Researcher: The target is a DUF5063 domain-containing protein from Gammaproteobacteria.

Target sequence: MSPQIEELQALARNYCELVESLQEGNTQWLQEVAGLLPRLHAAVAALNLPTPRNCHYTAADLDARFELYTYLRQLLGERDSYWMEYDVAGDGQSMSGSLADDLTDIYCELKSGLNMLDGHPQRAVEGWHLGFHLHWGQHLLDAERHLYDLNARNQLAT

Starting minibinder: MEEFTEESAEQLRRTLEAIADDDDEDLSDDERFVEMYRLFRLYVRRAFADGDDEMIKRFYDVAKEYYRRR

Modelled complex:
Amino acid sequence: MSPQIEELQALARNYCELVESLQEGNTQWLQEVAGLLPRLHAAVAALNLPTPRNCHYTAADLDARFELYTYLRQLLGERDSYWMEYDVAGDGQSMSGSLADDLTDIYCELKSGLNMLDGHPQRAVEGWHLGFHLHWGQHLLDAERHLYDLNARNQLAT
Amino acid sequence: MEEFTEESAEQLRRTLEAIADDDDEDLSDDERFVEMYRLFRLYVRRAFADGDDEMIKRFYDVAKEYYRRR
Repeated sequence: MSPQIEELQALARNYCELVESLQEGNTQWLQEVAGLLPRLHAAVAALNLPTPRNCHYTAADLDARFELYTYLRQLLGERDSYWMEYDVAGDGQSMSGSLADDLTDIYCELKSGLNMLDGHPQRAVEGWHLGFHLHWGQHLLDAERHLYDLNARNQLAT
Repeated sequence: MEEFTEESAEQLRRTLEAIADDDDEDLSDDERFVEMYRLFRLYVRRAFADGDDEMIKRFYDVAKEYYRRR
């Protein structure tokens, strides 16, 4: 297994374990997430894989996704929502975002691959790579940007 | 704003059905899924600023009809 794939798997595990441990009172969780996401981004970018073709994309369990989203949104409070300019070059629009939604999307994607590792390790990595190009990459970028802004305002402490 | 939430959810349903039923495009099943997911995301994103979890839940319930788990 390549060092790049090993790093990605370790970061995916660390992220999901962090999210799963929130009910146990981790008061440093947002600071830890802010440190993990840039490393996760670098690890997936380092894969140098072609985008997989003819792979079936597995959707998350939307009931479980909504439950996590609402939990994180309540935990984040006023730190959850942000605005961004969308399609500025064209007919620019403001669009709201949610850090809880970003973190939930990343969690669901990474967890799906972790559940495949014992039986289908290649499919897990290909799924993460394909999903990065399809959806959770955008959430990762949006989360990194918002966490940068929160840190600049000293709002990462819970 | 129960009426606005239901109206928005029905609009999402009709739009997702249009994408799911569109066989005139040269799209794979995965590409069609991504298009529907992006549309669902746009509806949900418009509700984040209001903190309207009831509207967001309705959008999730509508989207569940079009998603497939492997």

Modeller: All structures and outcomes here come from a structure prediction model, not from measurement, so real binding may differ.

Researcher: What do V34L and R41E, in the binder's second helix, do?

Modeller: Computed binding goes up. L34 rests on target L134, as the valine does. R41 lies against target H139, whereas E41 hydrogen-bonds to H135 and H139, despite the like charges of nearby D101 and D105. Binder R38 also gains a hydrogen bond to the backbone of target L134. These bonds may help, though neither edit is tested alone. This mutant becomes the working design.

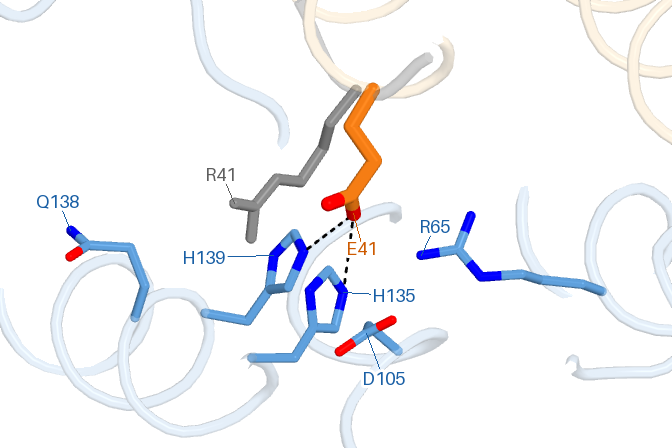
Binder edit R41E near target R65, D105, H135 and H139, with the old side chain gray, the new one orange and target residues blue. These views use one predicted model apiece and draw its polar contacts as dashes; the text goes by what most predictions agree on, which may be fewer bonds.

Researcher: How about L42P in the second helix with I56V in the third?

Modeller: Computed binding goes down sharply, and the model cannot place the binder reliably. In the working design, L42 only grazes target M95, while I56 sits against F66 and Y69. Proline disrupts helices, making it the likelier cause.

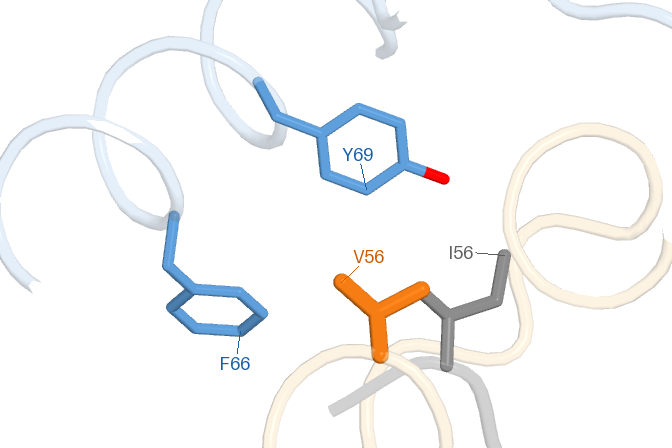
Binder edit I56V beside target F66 and Y69.

Researcher: And M36L with F48I, both in the second helix?

Modeller: Computed binding falls. Position 36 has no lasting target contact either way. F48 spreads across target Y69, S96, G97, S98 and D101, and the smaller isoleucine keeps just Y69 and D101. The hydrogen bonds from binder R38 to target L134 and from E41 to H135 also go, although new packing appears elsewhere. I cannot separate the two edits, and neither is kept.

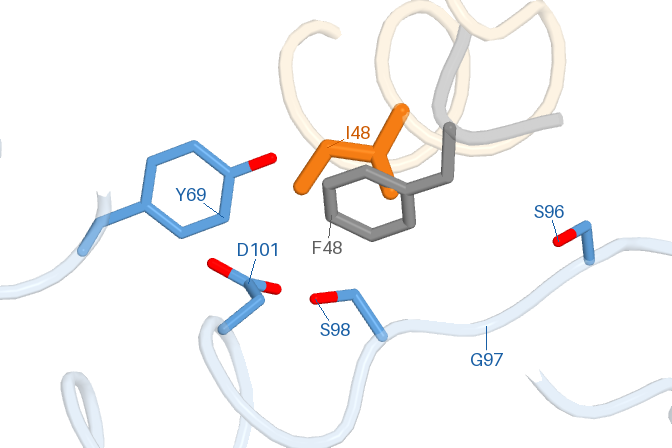
Binder edit F48I with target Y69, S96, G97, S98 and D101.

Researcher: What happens with E41K and F48L?

Modeller: There is a large drop in computed binding. K41 forms salt bridges with target D101 and D105, but gives up the histidine hydrogen bonds and approaches the positive R65. L48 keeps Y69, S98 and D101 while losing S96 and G97, and binder R45 and A49 lose their backbone hydrogen bonds to target S96. The salt bridges apparently cannot make up for the rest, so the working design stands.

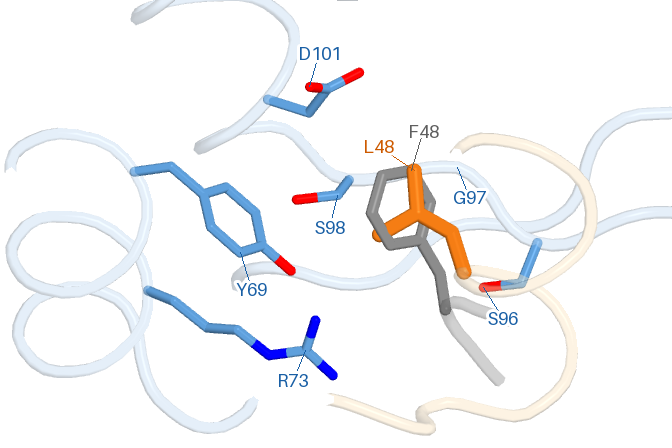
Binder edit F48L near target Y69, S96, G97, S98 and D101.

Researcher: What about Y37E alone, in the same helix?

Modeller: Computed binding goes down steeply, leaving no dependable pose. Y37 hydrogen-bonds to target R65 and D105 and leans on H135. Glutamate is shorter, lacks the ring and would bring negative charge toward D105, so it probably cannot fill that role. The tyrosine stays.

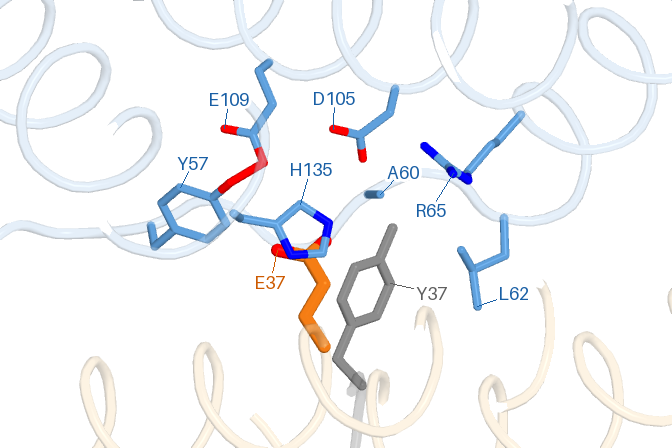
Binder edit Y37E near target R65, D105 and H135.

Researcher: How does A49S in the second helix fare with D53M in the third?

Modeller: This pair raises computed binding. A49 touches target W83 and makes a backbone hydrogen bond to S96, while S49 has no consistent partner. D53 forms a salt bridge with target R73, but M53 lies across F66, Y69, T70 and R73. A flexible, nonpolar side chain plausibly suits that aromatic patch, though its share of the gain is not isolated. Both edits join the working design.

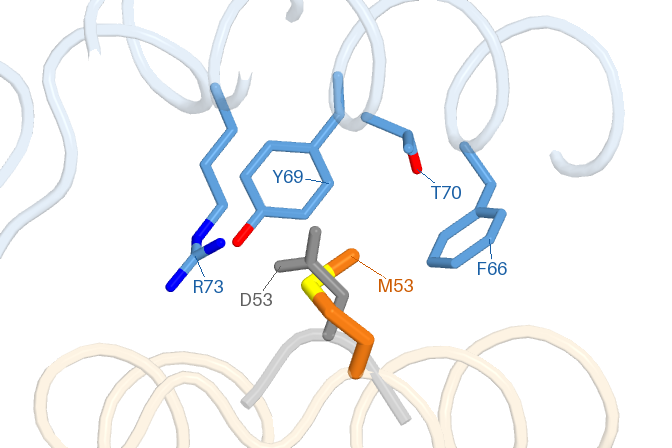
Binder edit D53M with target F66, Y69, T70 and R73.

Researcher: What does Y60R do in the third helix?

Modeller: It lowers computed binding greatly, and the binder's position becomes uncertain. Y60 nestles against target L62, R65 and F66 and hydrogen-bonds to R65. Arginine removes the aromatic ring and would put a positive charge beside another, both likely costs. The working design keeps Y60.

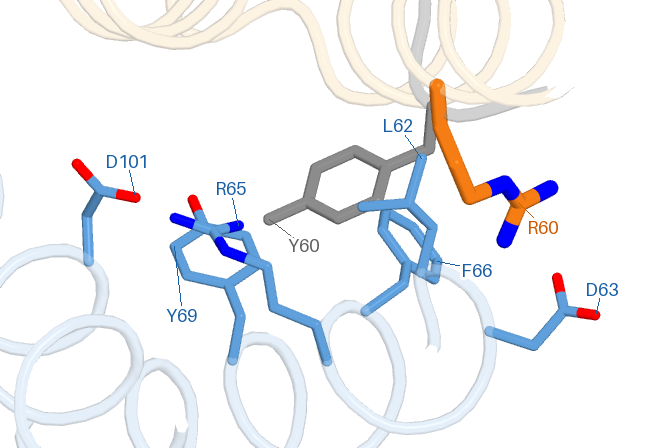
Binder edit Y60R near target L62, R65 and F66.

Researcher: And L34M, E41K and K57P together?

Modeller: Computed binding plunges, with no trustworthy complex to inspect. The edits replace L34 against target L134 and H135, E41 with its hydrogen bond to H139, and K57 against F66. Proline may distort the third helix, but K41 also appears in an earlier losing mutant, so the cause stays open.

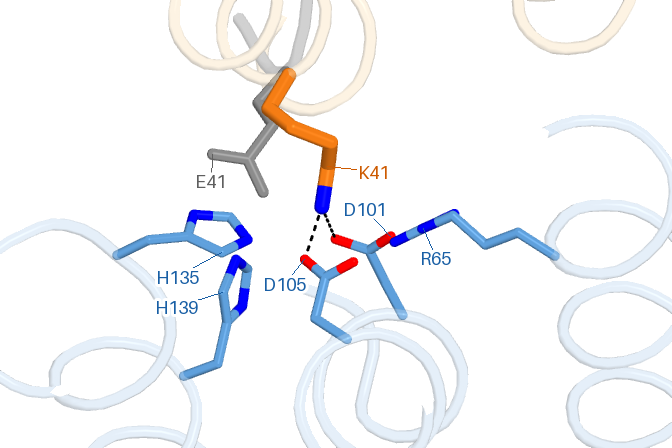
Binder edit E41K among target R65, D101, D105, H135 and H139.

Researcher: What about S28T, in the loop before the second helix, with E31D just inside that helix?

Modeller: Computed binding goes down a long way. Neither position holds a stable target contact before or after, yet the binder shifts. Its F48 loses target G97 and its M53 loses T70, while its R45 gains H139 and a salt bridge with D102. These contacts do not explain so large a loss. The pair is set aside.

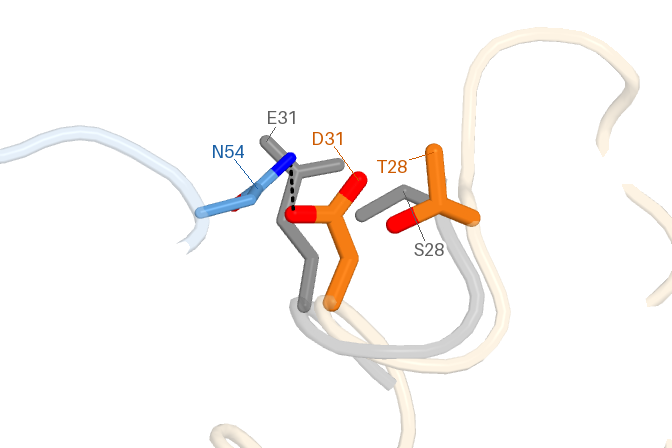
Binder edits S28T and E31D near target N54, with the old binder laid onto the new pose.

Researcher: What if E41A and Y60A go in together?

Modeller: The result is far lower computed binding and no settled pose. Alanine can supply neither E41's hydrogen bond to target H139 nor Y60's ring against L62, R65 and F66. That fits a need for the ring, although both losses may matter.

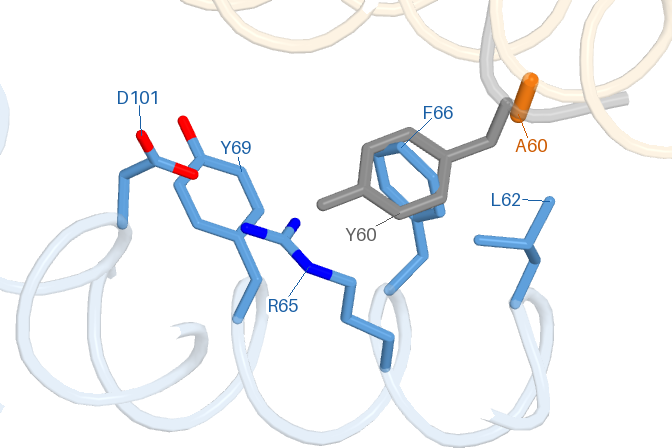
Binder edit Y60A near target L62, R65, F66 and Y69.

Researcher: How do I56T, K57Q and A63F, all in the third helix, turn out?

Modeller: Computed binding drops heavily, and no reliable arrangement emerges. I56 covers target F66 and Y69, K57 lies on F66, and A63 just brushes L62. Threonine may be too polar for that aromatic surface, or phenylalanine too bulky for alanine's place. None of the edits is carried forward.

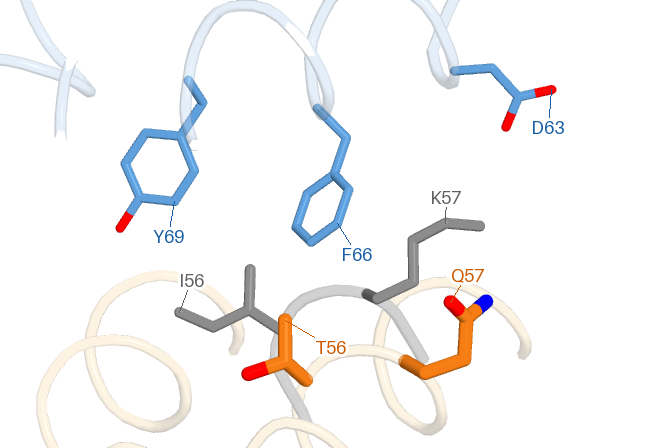
Binder edits I56T and K57Q near target D63, F66 and Y69.

Researcher: And I56V with A63V?

Modeller: Computed binding goes down markedly, again without a credible pose. V56 offers target F66 and Y69 slightly less surface, while V63 adds bulk near L62. Valine also favors helices less than alanine does, which could matter at 63, but this mutant cannot tell the edits apart.

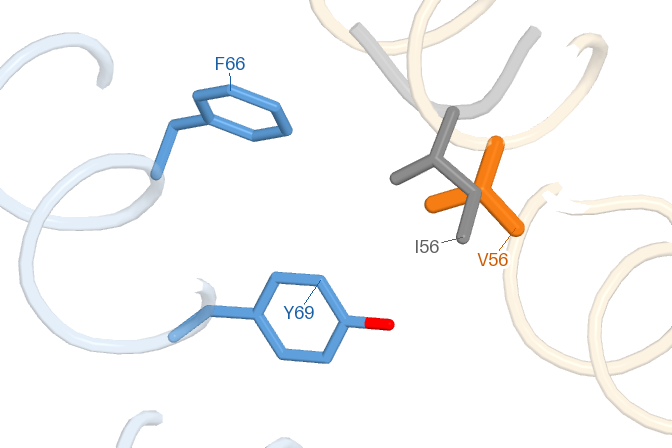
Binder edit I56V next to target F66 and Y69.

Researcher: What comes of L34F and Y60F?

Modeller: Computed binding declines. F34 extends beyond target L134 and H135 to Y57, L130 and G131, and binder D26, S28 and D30 gain hydrogen bonds to the target loop carrying R53 and Y57. F60 keeps the tyrosine's packing but cannot hydrogen-bond to target R65. The missing hydroxyl may outweigh the gains, or F34 may fit poorly despite its reach. The working design is unchanged.

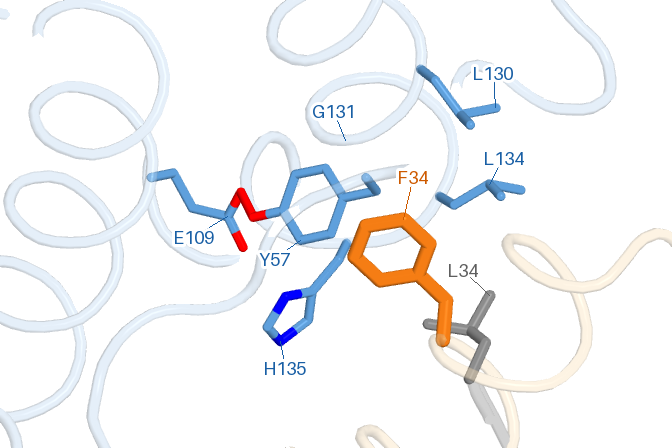
Binder edit L34F with target Y57, L130, G131, L134 and H135.

Researcher: What about D30E in the second helix and D61Y in the third?

Modeller: Computed binding sinks a great deal, and the model finds no convincing placement. D30 lightly touches the target loop from N54 to Y57, and D61 sits near the like charge of target D63. Removing that repulsion might seem helpful, so the old contacts offer no clear explanation.

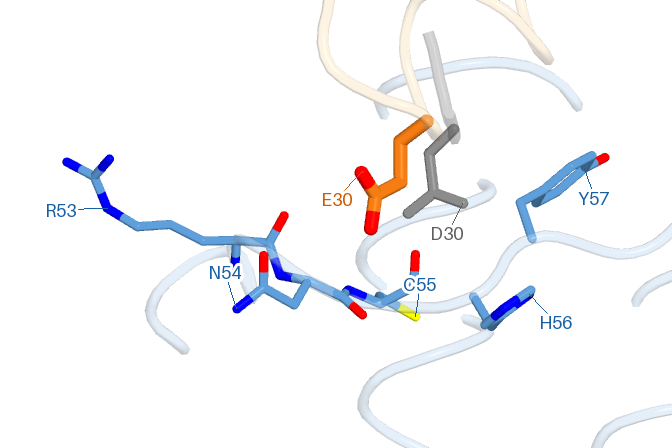
Binder edit D30E near target R53 through Y57, with the mutant laid onto the earlier design's pose.

Researcher: And D30G with E41L?

Modeller: Computed binding goes down. G30 only skims target C55 and Y57. L41 rests on H135 and avoids the repulsion from D101 and D105, but loses the hydrogen bond to H139. Binder R45 and S49 gain contacts, while F48 loses target G97. The lost hydrogen bond or glycine's flexibility could be responsible, and neither edit is kept.

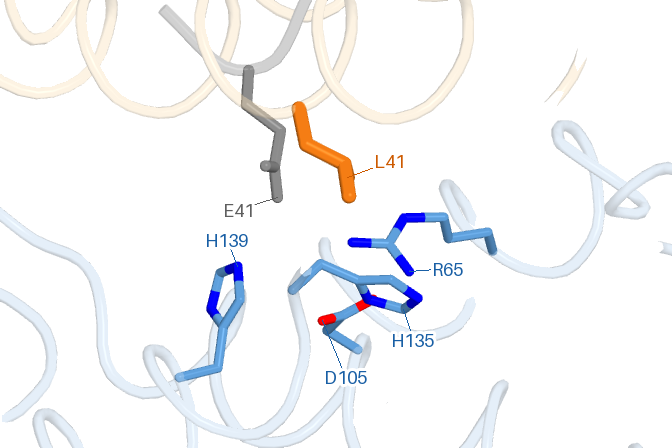
Binder edit E41L near target R65, D105, H135 and H139.

Researcher: How about E17Q in the first helix, together with F48I and I56V?

Modeller: Computed binding rises. Position 17 stays clear of the target. I48 keeps target Y69 and D101 but loses G97 and S98, and V56 keeps F66 but loses Y69. Elsewhere, binder L34 gains target Y57 and S49 hydrogen-bonds to the backbone of S96, while M53 loses F66 and T70. The contacts do not clearly account for the gain. F48I and I56V both appear in earlier losing mutants, so their effect seems to depend on the surrounding sequence. All three enter the working design.

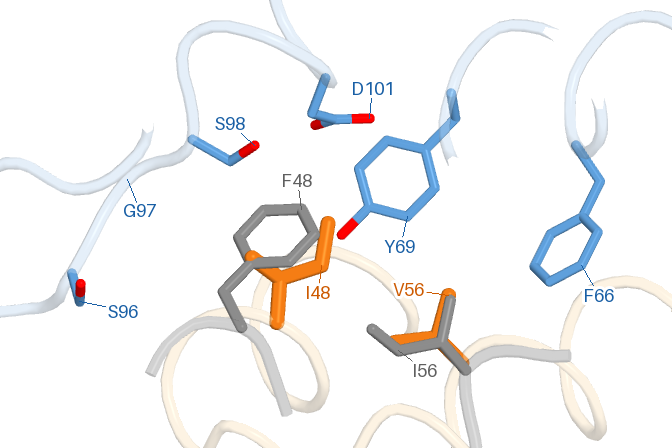
Binder edits F48I and I56V with target F66, Y69, S96, G97, S98 and D101.

Researcher: What does S28T do by itself?

Modeller: Computed binding goes up, and the edit is kept. S28 has no regular partner, whereas T28 hydrogen-bonds to the backbone of target R53 and sits against R53 and N54. Binder D26 gains a backbone hydrogen bond to R53, and D30 bonds to the backbone of target C55 and H56. Threonine's added methyl may help seat the binder's loop. The earlier loss with S28T may therefore reflect E31D or the different background.

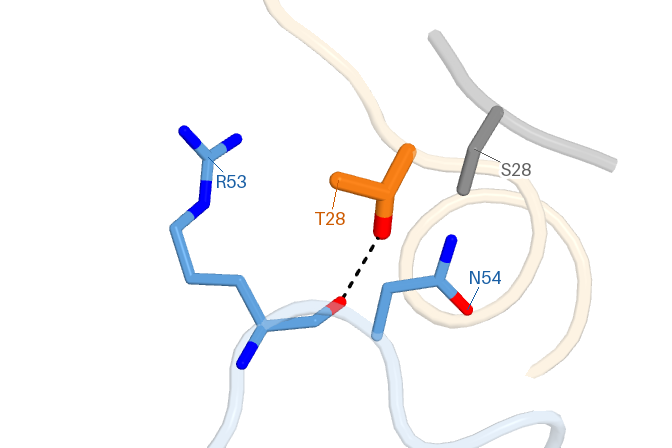
Binder edit S28T beside target R53 and N54.

Researcher: Which design is best overall?

Modeller: This last mutant, with computed binding far above the start and a confidently predicted interface. It carries E17Q, S28T, V34L, R41E, F48I, A49S, D53M and I56V.

Final sequence: MEEFTEESAEQLRRTLQAIADDDDEDLTDDERFLEMYRLFELYVRRAISDGDMEMVKRFYDVAKEYYRRR

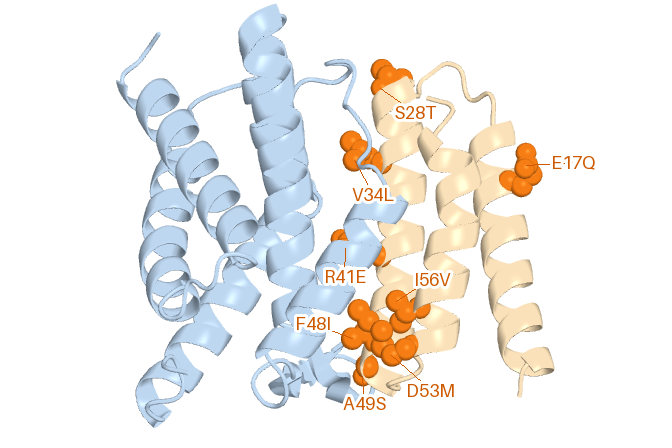
The whole final complex, with the target pale blue, the binder pale orange and side chains that differ from the start as orange spheres.

Researcher: So what does this target want from a binder?

Modeller: The predictions favor tyrosines at binder positions 37 and 60, with rings for packing and hydroxyls that reach target R65 and, from 37, D105. They favor threonine at 28 against the target's R53 loop, supported by D30 and by E31, which ends up in a salt bridge with R53.

With less certainty, since these edits come in groups, they favor leucine at 34 against target L134, glutamate at 41 for hydrogen bonding to H139, and nonpolar side chains at 48, 53 and 56 across the surface around F66 and Y69. The best size at 48 and 56 seems to depend on context.

The clearest thing to avoid is swapping either tyrosine for a charged residue. Helix prolines, lysine at 41 and larger residues at 63 also appear only in mutants with much lower computed binding, though always alongside other edits.